Recognition of a predicted transcriptional regulator by an antibody Fv

A surface that mixes hydrocarbon, exposed backbone and charge poses a problem of matching: a binder must cover the nonpolar parts while giving a partner to each polar group it takes from water. The target here, a predicted transcriptional regulator from Pseudomonadota, presents such a surface on helices and their adjoining loops. All structures and binding effects are computational predictions, not experimental measurements.

Target sequence: MHPKNTTLIDKKALLAMIPLAERAIDRLEKEGQFPRRMALTNYKVAWDLAEVEAWIESRRGGKAHRPGN

Starting Fv: VH: QVQLQQSGPGLVKPSQTLSLTCGISGDSITNTGYLWNWLRQSPSRGLEWLGRTYYNDKWTNDYAVSMKSRITINPDTSRNQFSLQLNSVTPEDTAVYYCARQPRALEDILGLQLSVWGRGTLVTVSS VL: QSVLTQPPSASGTPGQRVTISCSGSSSYIGLHFVNWYQQVPGKPPKLLIYYYKKRASGVSDRFSGSKSGTSASLAISGLQSEDEADYYCEAFDVSHTVNVFGGGTKLTVL

The prefixes H: and L: mark the binder's heavy and light chains, and target residues have no prefix. Numbering is sequential along each chain.

At the start, the binder's CDR-H3 loop lies across Met17, Pro19 and Ile56, CDR-H2 meets Ala16, Leu20 and Ala21, and the light chain reaches Ile9, Leu49 and Glu53. Each trial is compared with the parent, the best design so far.

Trial 1. As for H:Arg52Asp with L:His32Thr, the binder ends up with far worse predicted binding. In the parent, L:His32 hydrogen-bonds to Glu53, while H:Arg52 makes no lasting target contact. The variant cannot be placed reliably on the target, and the effects of the charge reversal and the histidine replacement cannot be separated. Neither edit is kept.

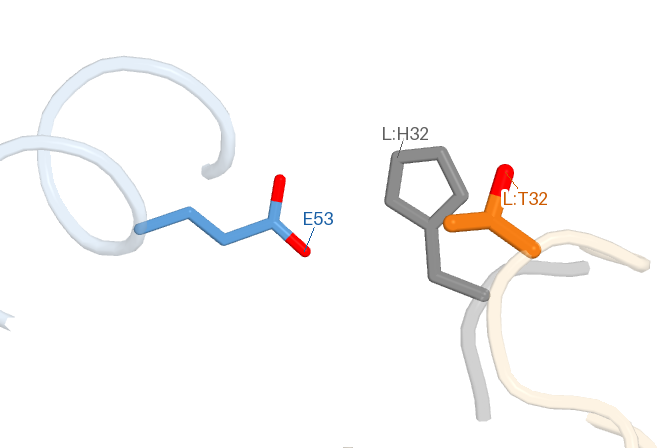
L:His32Thr near Glu53, laid onto the parent's pose, with the old side chain gray, the new one orange and target residues blue. Each close-up shows one of several predicted models, with close polar atoms joined by dashes; only those that persist from model to model count as bonds in the text.

Trial 2. The H:Leu112Tyr variant's predicted affinity decreases sharply. The CDR-H3 leucine rests against Met17, and with tyrosine no convincing bound arrangement emerges. A larger, rigid ring with a hydroxyl probably does not fit this nonpolar space. Leucine stays.

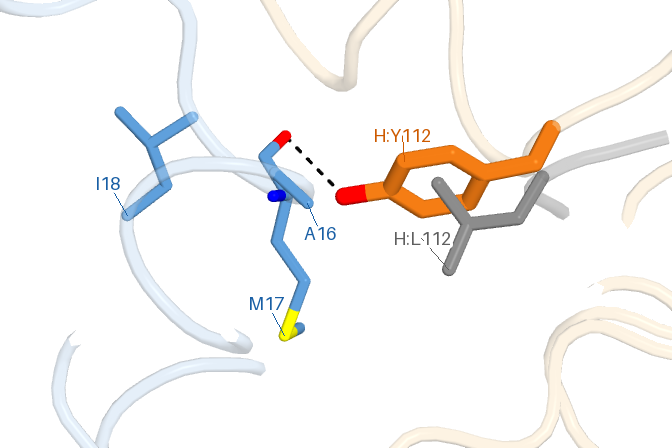
H:Leu112Tyr beside Ala16, Met17 and Ile18.

Trial 3. After H:Ala105Thr and H:Glu107Gln, the computed affinity is much lower. H:Ala105 forms a backbone-to-backbone hydrogen bond with Met17 and lies against Ile56, whereas H:Glu107 only grazes Arg60. A hydroxyl may be unwelcome beside Ile56, but paired edits and an uncertain complex leave the cause open. Both are discarded.

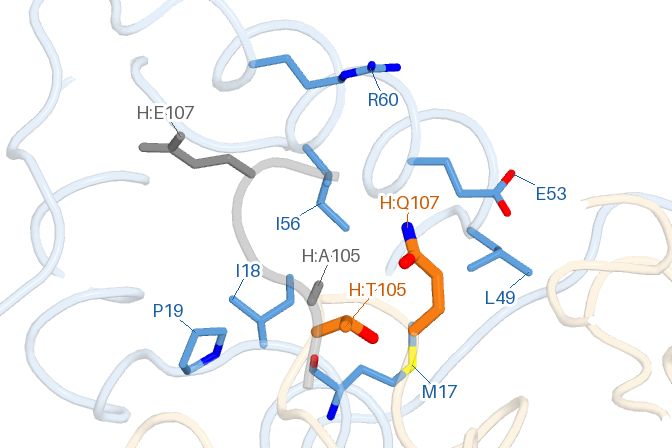
H:Ala105Thr and H:Glu107Gln on the parent's pose, near Met17, Ile56 and Arg60.

Trial 4. As for H:Arg104Pro with H:Asp108Asn, the binder is expected to bind far worse. H:Arg104 hydrogen-bonds to the backbone of Leu15, Ala16 and Ile18 and lies along Met17 and Pro19, while H:Asp108 forms a salt bridge with Arg60. Proline donates no hydrogen bonds, and asparagine carries no charge. The variant has no dependable modelled position, and the parent stands.

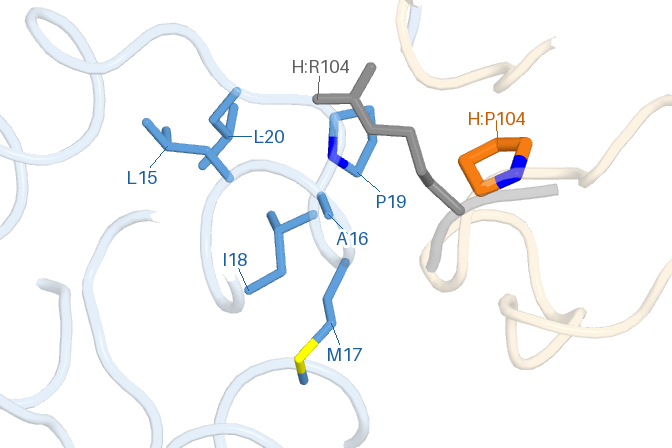
H:Arg104Pro on the parent's pose, against Leu15 through Leu20.

Trial 5. The H:Ala105Leu variant's predicted affinity increases. Leucine retains the backbone bond to Met17 and the contact with Ile56, and adds packing against Met17 and Ile18. Elsewhere, H:Asn56 gains contact with Ala21 and H:Leu110 leaves Ile56. The larger hydrocarbon apparently fills nonpolar space that alanine leaves vacant. This variant becomes the parent.

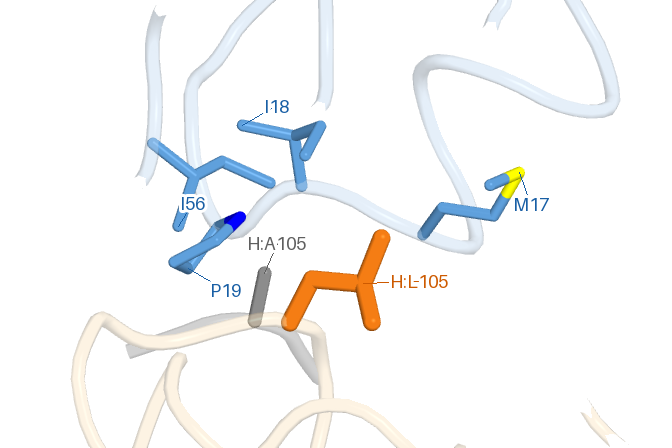
H:Ala105Leu among Met17, Ile18, Pro19 and Ile56.

Trial 6. After H:Arg104Val, the predicted affinity is far lower. No trustworthy complex forms in the model, and this time the arginine is the only residue changed. Backbone carbonyls at a helix end often lack partners, and valine's short, nonpolar side chain cannot satisfy them, which plausibly explains the loss. Arginine is retained.

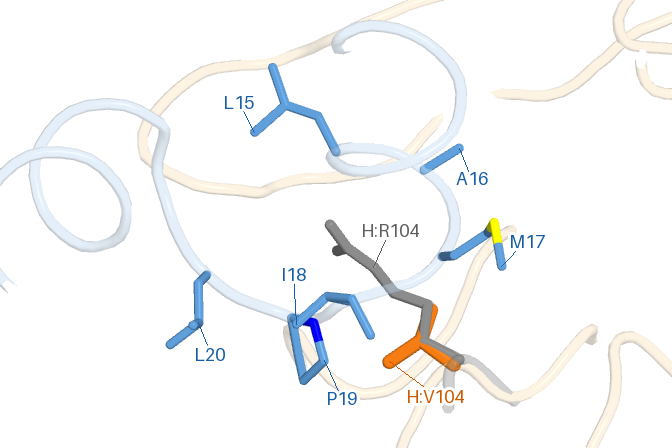
H:Arg104Val on the parent's pose, against Leu15 through Leu20.

Trial 7. As for H:Leu106Met with H:Asp108Gly, the binder ends up binding better in the model. Methionine gives up leucine's contact with Pro19 and merely brushes Ile56 and Glu57. H:Asp108 has no steady partner in this parent, whereas the glycine backbone hydrogen-bonds to Glu57. New packing joins H:Arg104 to Ile18, H:Leu110 to Glu57 and L:Tyr51 to Glu53, while L:Thr97 loosens from Lys12 and Ala13. A more flexible, less acidic loop may approach Glu57 more easily, though neither edit is tested alone. Both are carried forward.

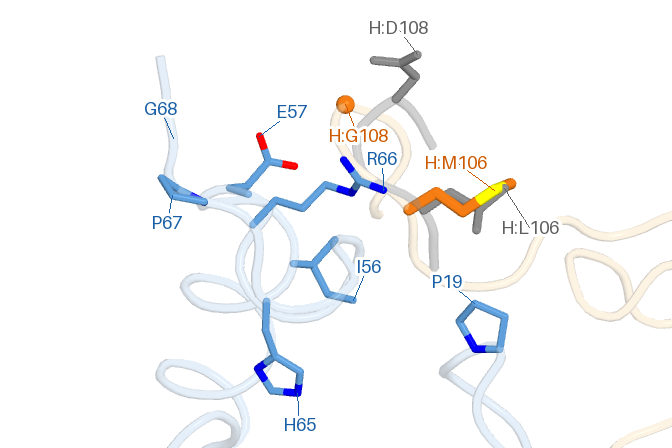
H:Leu106Met and H:Asp108Gly with Pro19, Ile56, Glu57 and His65 through Gly68.

Trial 8. The variant with H:Asn56Glu and L:Thr97Asp shows a large decrease in predicted affinity. H:Asn56 hydrogen-bonds to the backbone of Leu15 and Leu20, and L:Thr97 skims Lys12, Ala13 and Ala16. Glutamate cannot replace an amide as a hydrogen-bond donor, but the variant's placement is unresolved and either new acid could be responsible. Neither is adopted.

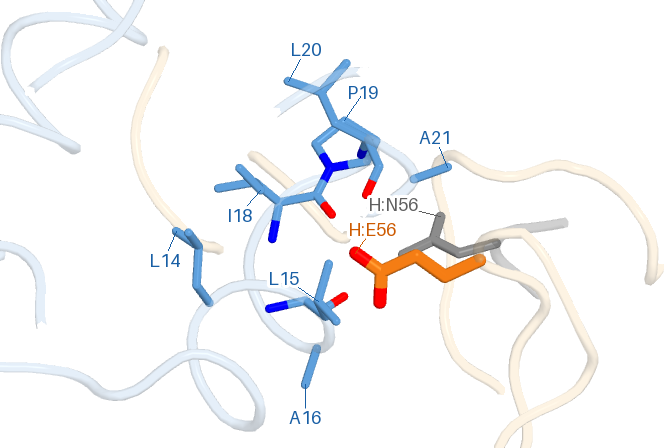
H:Asn56Glu on the parent's pose, near Leu15, Leu20 and Ala21.

Trial 9. After L:His32Ser, the computed affinity is about the same. In this parent the histidine makes only glancing contact with Glu53, and serine finds no regular partner, so there seems little to lose. The parent keeps histidine.

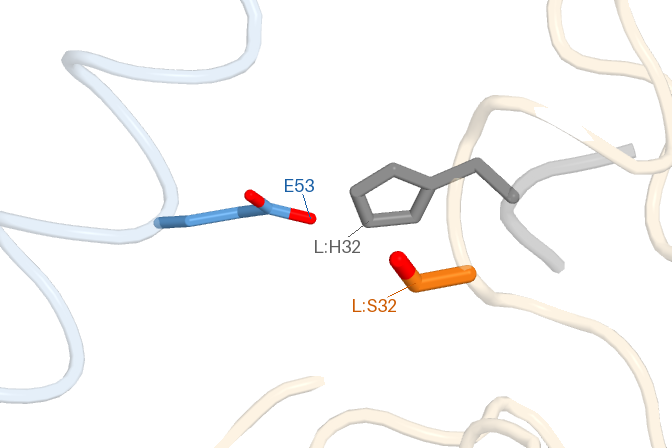
L:His32Ser near Glu53.

Trial 10. As for L:Val94Asn, the binder is predicted to bind far worse. This CDR-L3 valine covers Ile9 and Met17, and asparagine exchanges that packing for a hydrogen bond to the Leu8 backbone. L:Thr97 regains Lys12 and Ala13, but H:Asn56 loses Ala21, H:Leu105 loses Ile18 and H:Gly108 loses its bond to Glu57. The new polar bond appears to be poor compensation for nonpolar burial. Valine stays.

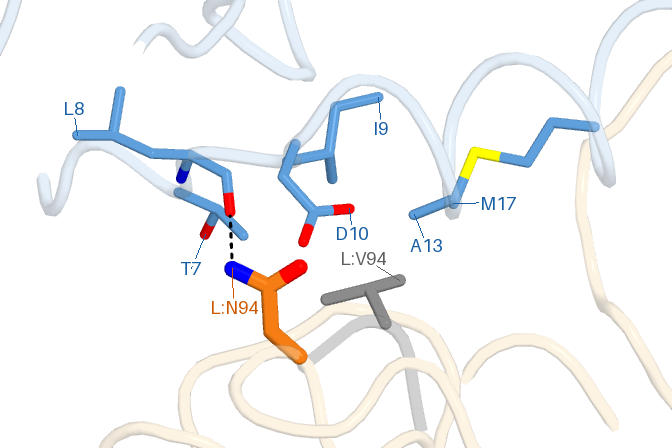
L:Val94Asn beside Leu8, Ile9 and Met17.

Trial 11. The H:Leu105Glu variant's modelled affinity decreases steeply. Leucine sits among Met17, Ile18 and Ile56, where a carboxylate would presumably shed water without finding a countercharge. No reliable complex is obtained, and the edit is dropped.

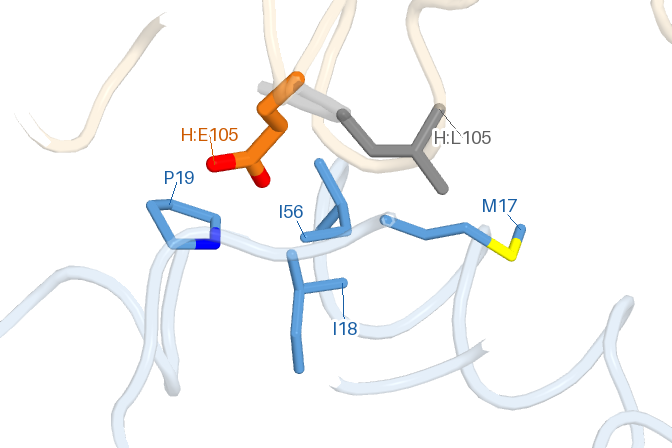
H:Leu105Glu on the parent's pose, among Met17, Ile18, Pro19 and Ile56.

Trial 12. After H:Asp57Phe, the predicted affinity is lower. Either side chain at this CDR-H2 position touches Ala21. H:Asn56 loses its own contact with Ala21, and H:Arg104 shifts some packing from Ile18 to Ala16. These small changes do not clearly explain the result. Aspartate remains.

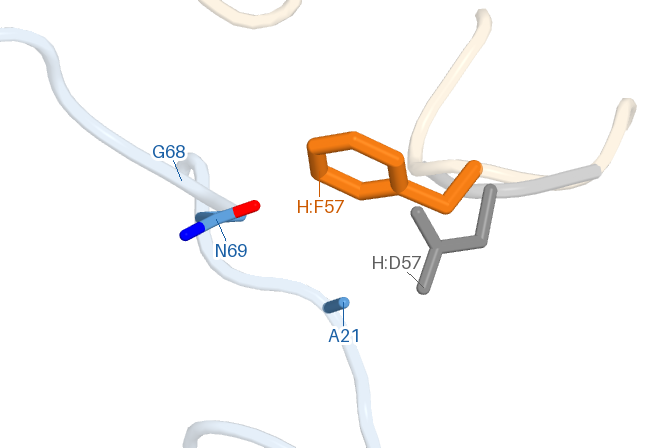
H:Asp57Phe with Ala21, Gly68 and Asn69.

Trial 13. As for H:Leu35Val, the binder ends up with worse predicted binding. Leucine and valine alike scarcely reach Ala16 from CDR-H1, so the effect is probably indirect. Although L:Thr97 recovers Lys12 and Ala13, H:Gly108 and H:Leu110 lose Glu57, L:Tyr51 loses packing with Glu53, and H:Lys68 approaches the like-charged Lys12. The leucine, which may support the neighbouring loops, is kept.

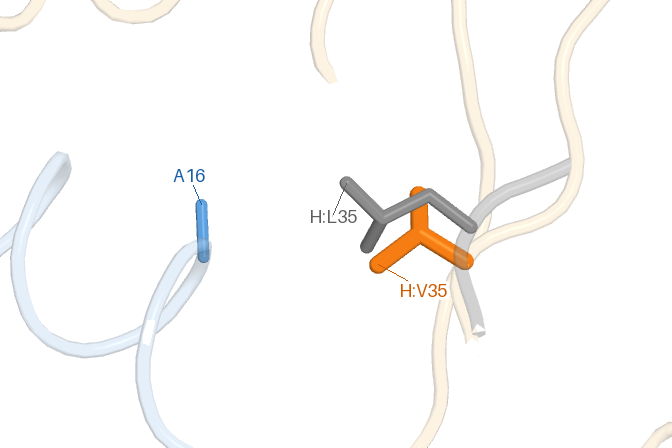
H:Leu35Val near Ala16.

Trial 14. The variant with L:Gly30Gln and L:Thr97Val shows increased predicted affinity. Where glycine has no stable contact, glutamine extends from CDR-L1 to hydrogen-bond with Thr7 and lie against Thr7 and Leu49. Valine replaces threonine's hydroxyl with a methyl and settles onto Lys12 and Ala13. H:Glu107 also engages Arg60, while L:Tyr51 releases Glu53. Either edit could supply the gain, and both enter the parent.

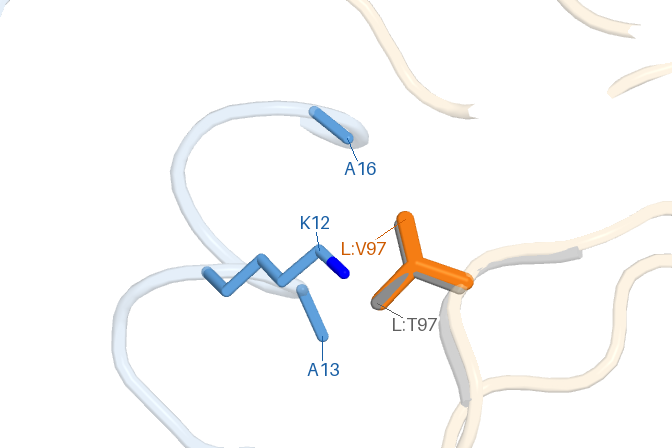
L:Thr97Val beside Lys12, Ala13 and Ala16.

Trial 15. After H:Tyr54Ala and H:Arg104Asn, the expected affinity is much lower. Alanine forfeits the tyrosine's contact with Ala16. Asparagine still touches Met17 and Pro19 but makes none of arginine's bonds to the target backbone, probably for lack of reach. Gains elsewhere, including a salt bridge from H:Asp62 to Lys12, evidently do not compensate. The tyrosine's share of the loss is unknown, and both edits are rejected.

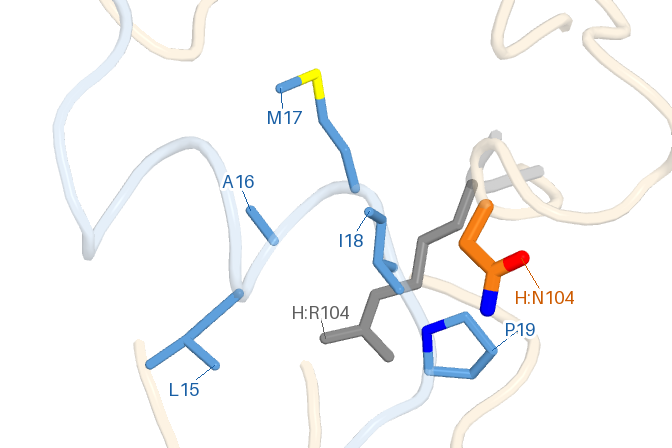
H:Arg104Asn against Leu15 through Pro19.

The best design overall comes from trial 14. It carries H:Ala105Leu, H:Leu106Met, H:Asp108Gly, L:Gly30Gln and L:Thr97Val, has a confidently modelled interface, and is predicted to bind far better than the starting Fv.

Final Fv: VH: QVQLQQSGPGLVKPSQTLSLTCGISGDSITNTGYLWNWLRQSPSRGLEWLGRTYYNDKWTNDYAVSMKSRITINPDTSRNQFSLQLNSVTPEDTAVYYCARQPRLMEGILGLQLSVWGRGTLVTVSS VL: QSVLTQPPSASGTPGQRVTISCSGSSSYIQLHFVNWYQQVPGKPPKLLIYYYKKRASGVSDRFSGSKSGTSASLAISGLQSEDEADYYCEAFDVSHVVNVFGGGTKLTVL

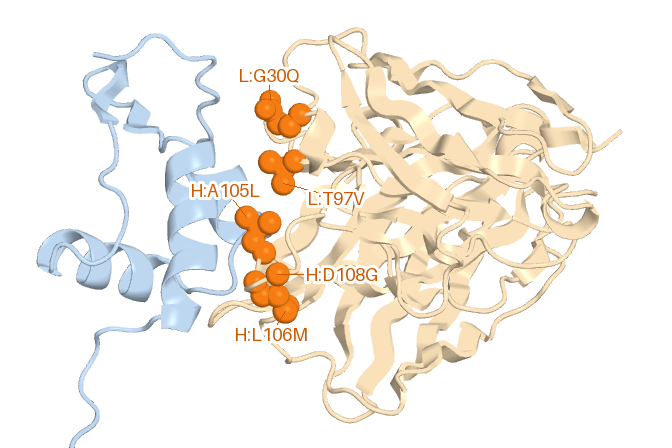
The final complex, with the target pale blue, the binder pale orange and side chains that differ from the start as orange spheres.

The predictions favor a binder that surrounds Met17 and its neighbours with nonpolar side chains of fitting size: leucine at H:105 and H:112 and valine at L:94, alongside the untested L:Phe33 and L:Phe92. They also favor hydrogen-bond donors for the backbone from Leu15 to Leu20, above all the long arginine at H:104, accompanied by asparagine at H:56.

Around this core, the models prefer leucine at H:35 and aspartate at H:57, which pairs with Arg23 in the final complex. Glycine at H:108 facing Glu57, glutamine at L:30 facing Thr7 and valine at L:97 facing Lys12 and Ala13 are supported only through paired edits, and L:32 tolerates serine. The predictions argue against shortening H:Arg104, enlarging H:Leu112 to tyrosine, or introducing polar or charged groups into the packing around Met17, even in exchange for a new hydrogen bond.